Mutational analysis of a minibinder against a bacterial ArsR family regulator

The target is a bacterial ArsR family transcriptional regulator, possibly a single domain of it, with the sequence: MLDSTLYALSDSTRRSILMSLAEKERTVNEIAEPYDMSLAAVSKHLKVLEKANLITKKKKGRTITCSMNVSPLDEVESLIKEYKRFWDTRLTELQQFIEQSKKE

The starting design is a 76-residue minibinder with the sequence: QPPPGSRLASIFFKRELFPEIAAFVDYALNFLAYKKAKSKRLKEEGNFKELAKFTKDANEVLDGFLKMINYNKSLL

Backbone model:
Amino acid sequence: MLDSTLYALSDSTRRSILMSLAEKERTVNEIAEPYDMSLAAVSKHLKVLEKANLITKKKKGRTITCSMNVSPLDEVESLIKEYKRFWDTRLTELQQFIEQSKKE
Amino acid sequence: QPPPGSRLASIFFKRELFPEIAAFVDYALNFLAYKKAKSKRLKEEGNFKELAKFTKDANEVLDGFLKMINYNKSLL
Repeated sequence: MLDSTLYALSDSTRRSILMSLAEKERTVNEIAEPYDMSLAAVSKHLKVLEKANLITKKKKGRTITCSMNVSPLDEVESLIKEYKRFWDTRLTELQQFIEQSKKE
Repeated sequence: QPPPGSRLASIFFKRELFPEIAAFVDYALNFLAYKKAKSKRLKEEGNFKELAKFTKDANEVLDGFLKMINYNKSLL
């Protein structure tokens, strides 16, 4: 049911990591700094984000930096807009049924 | 057995995201069907005094539904 993007976004730490990357590129150590967790645990979160294409890793010299990729968020936004449009249409149809019923 | 992200799963997910709107729409549609059936029965029985009273009361409920439609649209 849920795609990899929705799964990646379901965790509060991963959402916080993405918000920090929305500001600027950061190294893995910079990403991990505000959390009381191991680098291995942070790396697991980054793997989930990378698998969902929500981050891109780049090698800059001897370090690896992460940057946010917004493309998967555009797909989630489009899905939510489609659901809102569906219910808006259903409510308009209901209004038409009610108005017709009152004329009978 | 539909795969993840199938049309059936997508329809179920739409209702899960907006359960209060879905419940309202279901209730209002059931009331419209009820009004139609009872109005037909009263007409067939020739009970026009009771039909007029029922129609007035039912239309007051329908006016409430119109207000709820505007409210629910504002949430989208």

In the starting complex, two binder helices lie along the target's C-terminal helix. They cover a largely nonpolar stripe formed by target Tyr83, Trp87, Leu91, Leu94, Phe97 and Ile98, and make polar contacts with Asp88, Thr92, Ser101 and Lys102. All structures are computed, and every effect on binding is a judgment from a predicted interface, not a measurement. Mutations are always in the binder, and each mutant is built on and compared with the running best.

The first mutant changes Pro4 to Leu in the first helix, where the proline only grazes target Met1. The mutation is predicted to be beneficial, and this mutant becomes the running best. The binder shifts, and Leu4 settles against target Ala22, Met68 and Val70. Binder Leu8 now reaches target Leu18, and binder Arg7 forms salt bridges with target Asp74 and Glu77, while a few contacts with the C-terminal helix lapse. The larger hydrophobic side chain probably helps anchor the binder on a second nonpolar patch.

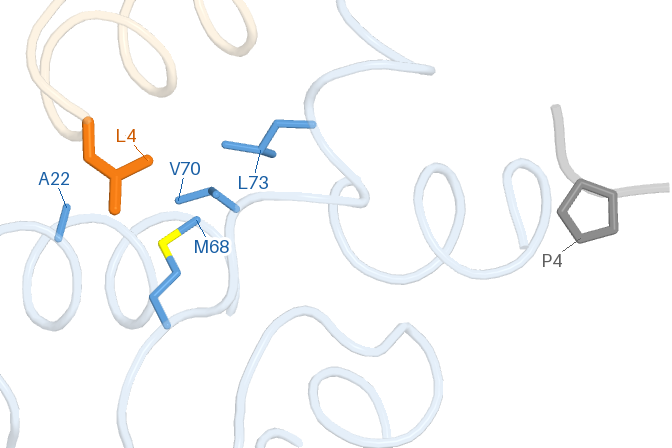
Pro4 to Leu near target Ala22, Met68, Val70 and Leu73, with the old binder laid onto the new pose, the old side chain gray, the new one orange and target residues blue. The close-ups each come from a single predicted structure, whose polar contacts are dashed; only those that persist from model to model count as bonds in the text.

The next mutant combines Glu16 to Asp with Lys35 to Asp. Glu16 has only marginal contact with target Arg15, whereas Lys35 hydrogen bonds to target Ser101, including its backbone. Together they are predicted to impair binding severely. No reliable bound arrangement emerges, so new contacts cannot be described. A short, acidic aspartate is unlikely to replace the hydrogen bonds of Lys35, although the mutations are not tested separately.

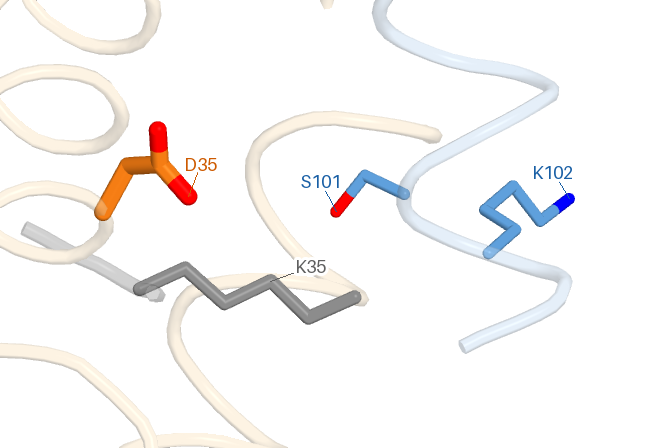
Lys35 to Asp near target Ser101 and Lys102, with the mutant laid onto the earlier pose.

Binder Arg15, which lies close to the target's own positively charged Arg15, is then changed to Met. This is predicted to improve binding and is carried forward. Met15 rests against target Leu9, as binder Phe12 now does, and binder Arg7 gains contact with target Leu73. The likely explanation is that a repulsion has been exchanged for a hydrophobic contact.

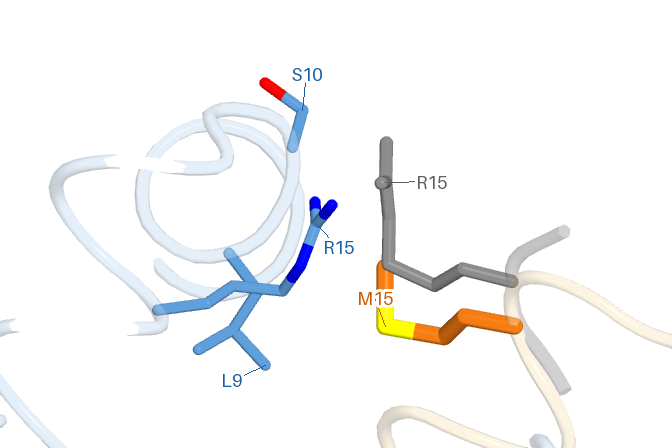
Binder Arg15 to Met beside target Leu9, Ser10 and Arg15.

Gly5 to Pro is paired with Lys14 to Ser. Gly5 skims target Met19 and Ala22, while Lys14 touches target Ile80 and sits near the like charge of Lys84. The pair is predicted to be neutral and is not kept. Pro5 meets target Ala22, Ser14 retains Ile80, and binder Lys73 gains a hydrogen bond to the backbone of target Asp88. Relieving this repulsion brings no evident benefit, at least alongside the proline.

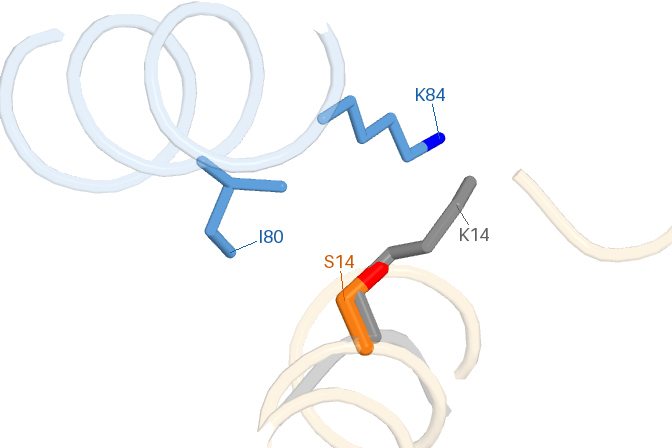
Lys14 to Ser beside target Ile80 and Lys84.

Another double mutant carries Leu8 to Asn and Phe65 to His. Leu8 nestles among target Leu18, Met19, Met68 and Leu73, and Phe65, in the second helix, lies against target Ile98. The predicted effect is strongly deleterious. Both new side chains make only faint contact, and binder Leu4, Ile11 and Leu62 each lose a partner. Polar groups probably suit these hydrophobic surfaces poorly, but the cost cannot be divided between them.

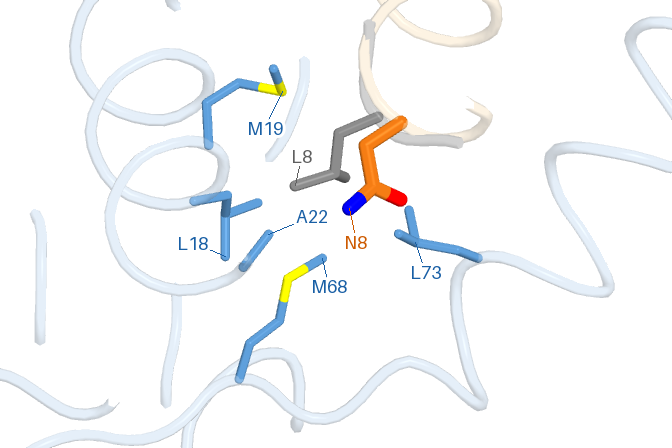
Leu8 to Asn among target Leu18, Met19, Ala22, Met68 and Leu73.

Phe12, which spans target Leu9, Arg15 and Met19, is changed to Leu. The mutation is predicted to impair binding. Leu12 keeps the latter two partners but misses Leu9. Binder Arg7 and Leu8 also lose target Leu73, and the salt bridge from binder Glu16 to target Arg15 disappears. Leucine appears too small to cover the surface occupied by the ring.

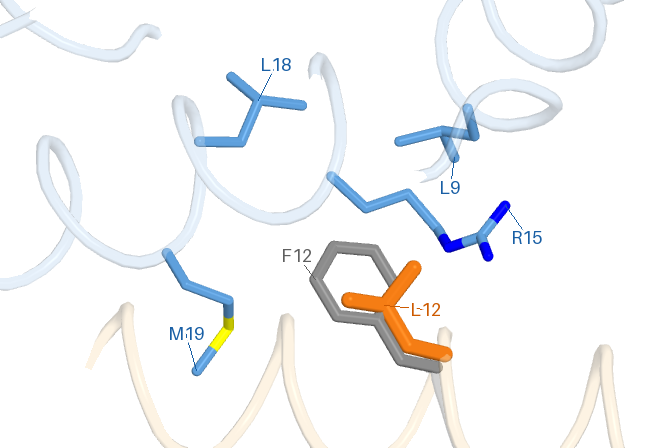
Phe12 to Leu near target Leu9, Arg15, Leu18 and Met19.

In the second helix, Ile69 contacts target Leu91, Leu94 and Gln95. Changing Ile69 to Met is predicted to be neutral, and the running best stands. Methionine keeps Leu91 and Gln95 but gives up Leu94, suggesting that another hydrophobic side chain can serve without matching every contact.

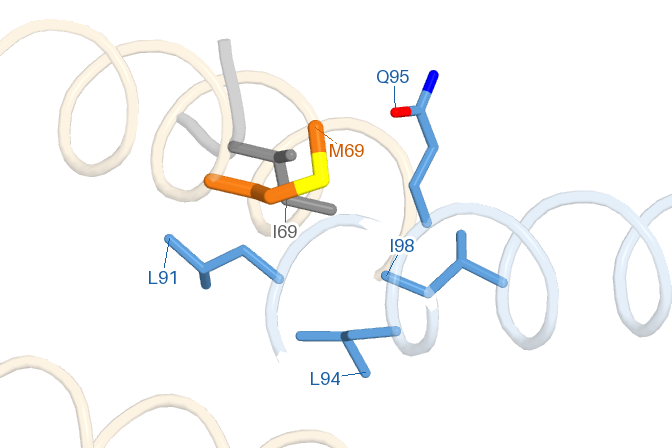
Ile69 to Met near target Leu91, Leu94, Gln95 and Ile98.

Ala22 to Pro alters a first-helix residue that leans against target Trp87. It is predicted to be deleterious. Pro22 still touches Trp87, but binder Phe18 loses its packing against target Lys84 and Trp87, gaining a backbone hydrogen bond to Tyr83, and the Glu16 salt bridge is lost. Proline cannot donate a helical backbone hydrogen bond, so it may distort the preceding turn, which holds Phe18.

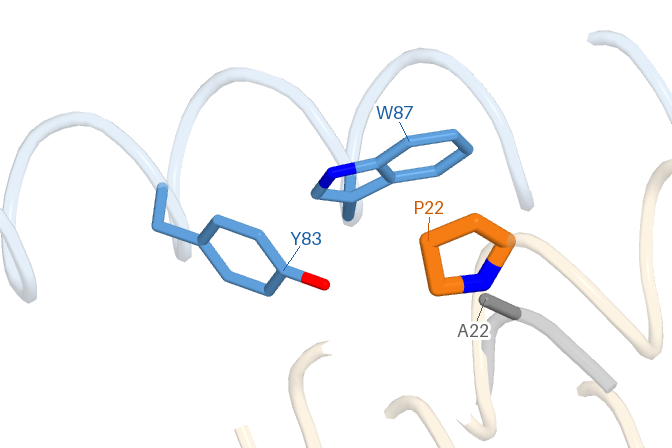
Binder Ala22 to Pro beside target Tyr83 and Trp87.

Lys14 to His is next combined with Glu16 to Asp. Lys14 touches target Ile80 near the positive Lys84, and Glu16 forms a salt bridge with target Arg15. This mutant is predicted to improve binding, and both mutations enter the running best. His14 contacts both Ile80 and Lys84, Asp16 preserves the salt bridge, and binder Lys73 gains the hydrogen bond to the backbone of target Asp88. A mostly uncharged ring may fit beside Lys84 better than lysine or serine, though neither mutation can be credited alone. The tolerance of Asp16 here also points toward Asp35 as the cause of the earlier lost pose.

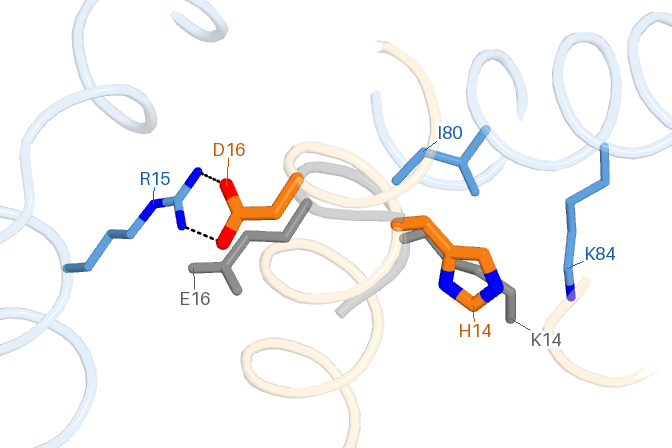
Lys14 to His and Glu16 to Asp near target Arg15, Ile80 and Lys84.

The terminal Leu76 lies against target Lys84, Trp87 and Asp88, with a backbone hydrogen bond to Lys84. Leu76 to Phe is predicted to be neutral and is set aside. The ring retains these contacts and adds target Leu91, but binder Lys73 loses its bond to the Asp88 backbone, so gain and loss may cancel.

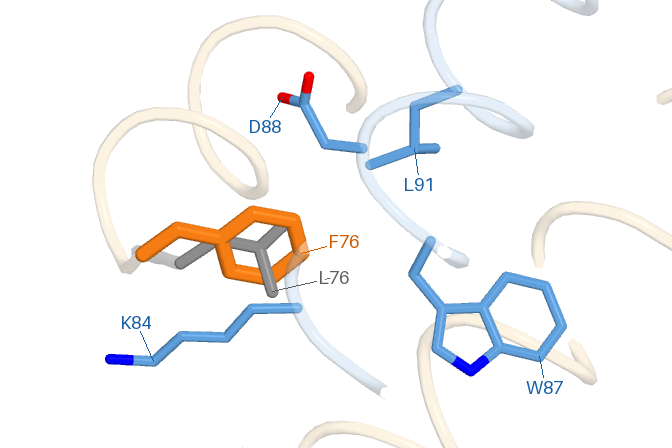
Leu76 to Phe near target Lys84, Trp87, Asp88 and Leu91.

Ala28, which touches target Leu94, is enlarged to Ile. No appreciable change in binding is predicted, and alanine stays. Ile28 additionally reaches target Ile98, and binder Val25 and Asn70 gain contacts, but binder Phe24 loses target Leu91 and Leu94, and Phe65 loses Ile98. The added bulk seems merely to redistribute the packing.

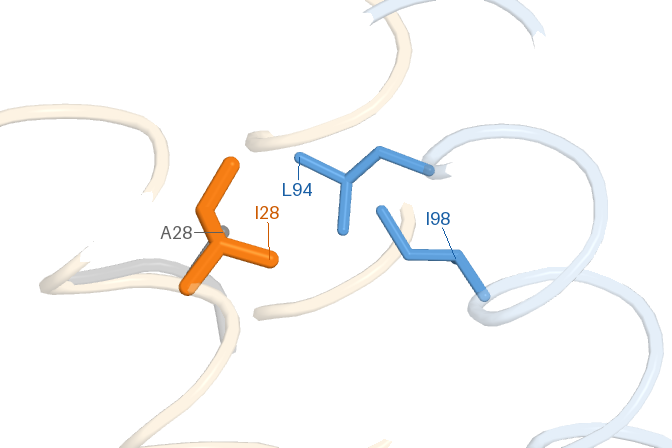
Ala28 to Ile beside target Leu94 and Ile98.

Asp63 forms a salt bridge with target Lys102. For Asp63 to Glu the prediction is neutral, leaving the running best unchanged. The bridge persists, presumably because the flexible lysine accommodates either length of acid.

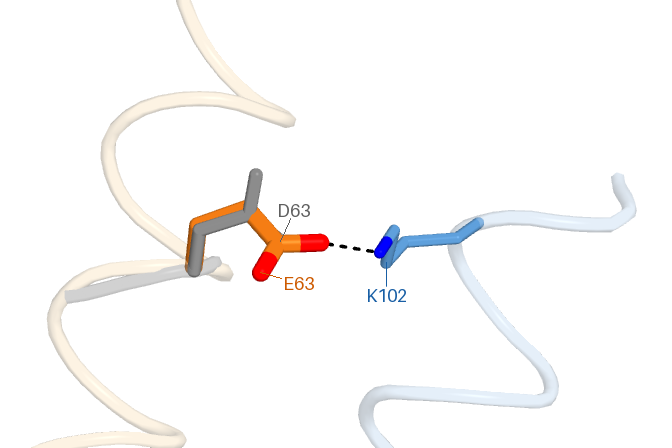
Asp63 to Glu beside target Lys102.

Phe24 to Tyr adds a hydroxyl to a ring that contacts target Leu91 and Leu94. It is predicted to leave binding about the same and is not adopted. Tyr24 has no consistent target contact, and binder Val25 and Lys73 each lose one. The contacts do not explain this tolerance, though position 24 may simply contribute little.

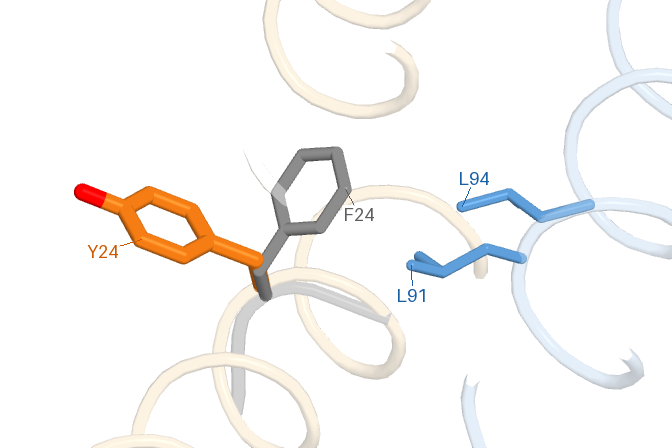
Phe24 to Tyr near target Leu91 and Leu94.

Leu8 to Asn returns, now with Phe18 to Asn. Leu8 occupies the patch around target Leu18 and Met68, while Phe18 contacts target Ile80, Tyr83, Lys84 and Trp87. The combination is predicted to be highly deleterious. The binder shifts, Asn8 makes no stable contact, Asn18 retains only Tyr83, and binder Leu4 loses all three partners. Two hydrophobic anchors have probably been removed at once. Both mutants containing Asn8 fare very poorly, which implicates that position without isolating it.

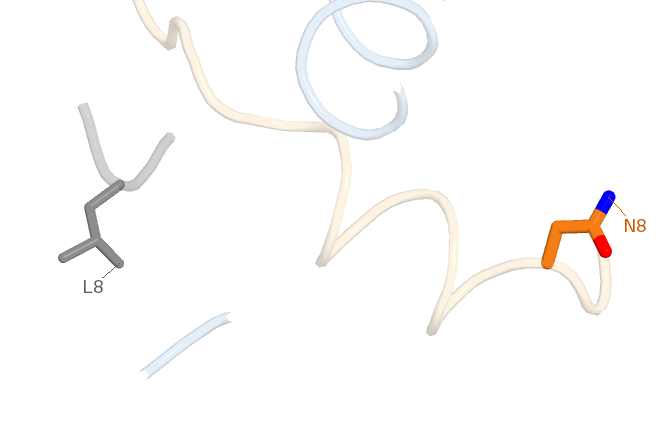
Leu8 to Asn, with the old binder laid onto the new pose and no target residue close enough to be drawn.

Lys73 makes a salt bridge and a backbone hydrogen bond with target Asp88, hydrogen bonds to Thr92, and lies across Leu91 and Thr92. Changing Lys73 to Arg is predicted to be neutral, so lysine remains. Arginine keeps only the salt bridge and the Thr92 hydrogen bond, which may be the interactions that matter most here.

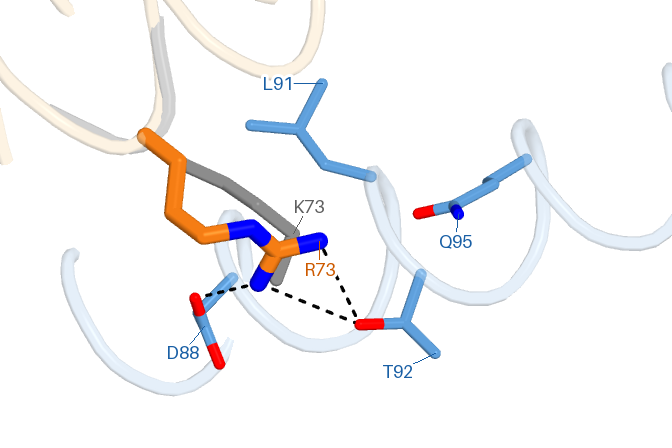
Lys73 to Arg near target Asp88, Leu91, Thr92 and Gln95.

Ala28, still beside target Leu94, is now changed to Arg. The predicted effect is negligible, and the mutation is not retained. Arg28 keeps the Leu94 contact, perhaps through its aliphatic stem with the charge directed toward solvent.

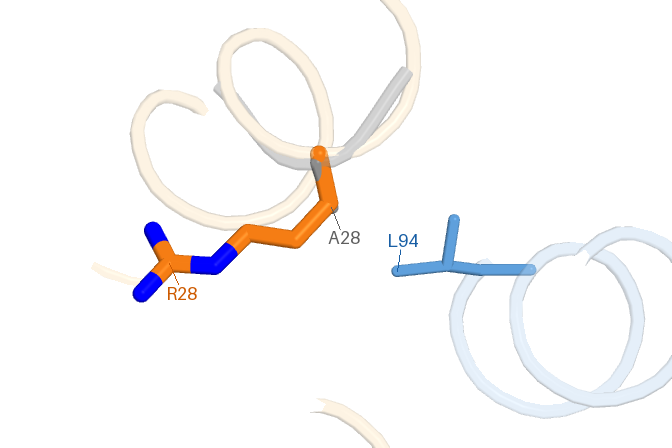
Ala28 to Arg beside target Leu94.

Ala22 to Asp accompanies Leu32 to Tyr. Binder Ala22 touches target Trp87, and Leu32 contacts target Phe97 and Ile98. The pair is predicted to be neutral and is left out. Asp22 stays against Trp87, while Tyr32 trades its hydrophobic partners for target Ser101, with no obvious reason why this costs so little. The tolerance of aspartate suggests that proline's penalty at position 22 arose from its backbone.

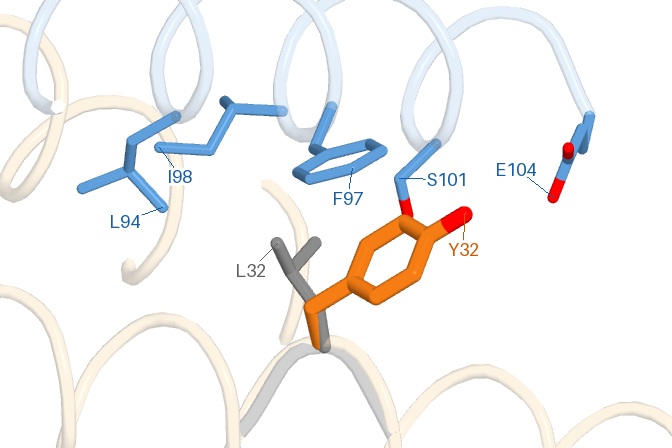
Leu32 to Tyr near target Leu94, Phe97, Ile98, Ser101 and Glu104.

Ile21, which bridges target Trp87 and Leu91, is replaced by Leu. Binding is predicted to be essentially unaffected, and isoleucine is kept. Leu21 holds only Trp87, while binder Val25 gains target Arg90, a small rearrangement that may balance out.

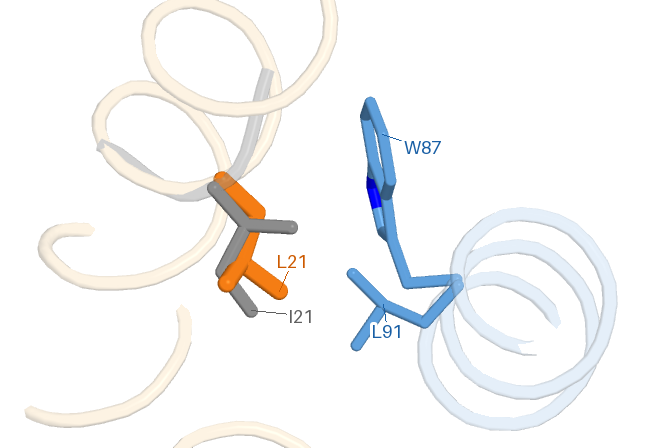
Ile21 to Leu beside target Trp87 and Leu91.

Phe12 to Leu is tested again, now alongside the retained His14 and Asp16, with the ring still spanning target Leu9, Arg15 and Met19. Here it is predicted to impair binding greatly. Leu12 again misses target Leu9, and binder Leu8 again loses target Leu73. The repeated pattern suggests that the ring both supplies a contact and helps seat its neighbors.

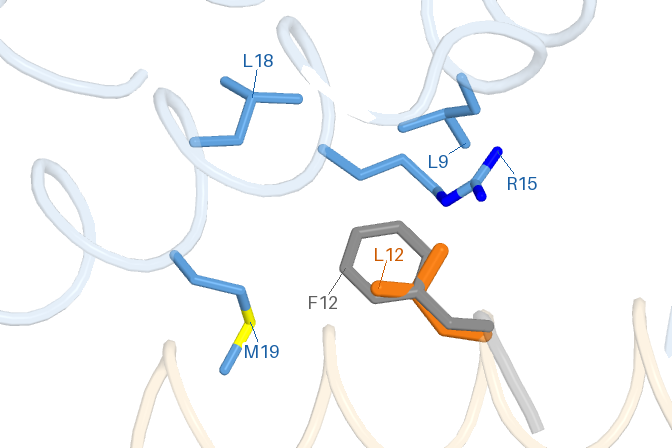
Phe12 to Leu in the later design, near target Leu9, Arg15, Leu18 and Met19.

The best design overall carries Pro4 to Leu, Lys14 to His, Arg15 to Met and Glu16 to Asp. It is predicted to bind far better than the start, with a confidently modelled interface, and its sequence is: QPPLGSRLASIFFHMDLFPEIAAFVDYALNFLAYKKAKSKRLKEEGNFKELAKFTKDANEVLDGFLKMINYNKSLL

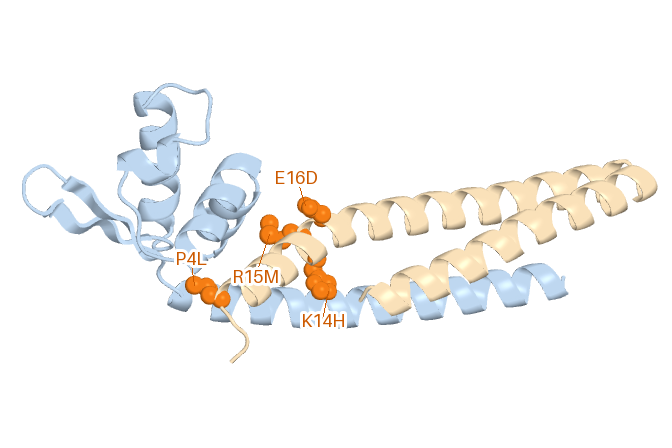
The final complex, with the target pale blue, the binder pale orange and side chains that differ from the start as orange spheres.

The predictions favor a binder that covers both the target's C-terminal helix and the patch formed by target Leu9, Leu18, Met19, Met68, Val70 and Leu73. That patch suits hydrophobic side chains at binder positions 4, 8 and 15 and an aromatic ring at 12. Around it, binder Arg7 pairs with target Asp74 and Glu77, an acid at 16 with target Arg15, and His14 lies beside target Lys84.

Along the C-terminal helix, the predictions favor keeping binder Phe18 against target Tyr83 and Trp87, Lys35 at target Ser101, an acid at 63 and a base at 73. Binder positions 21, 24, 28, 69 and 76 tolerate the substitutions tried, without predicted gain. The changes to avoid are arginine at 15, leucine at 12 and proline at 22, and, on the weaker evidence of double mutants, polar residues at 8, 18 or 65 and aspartate at 35.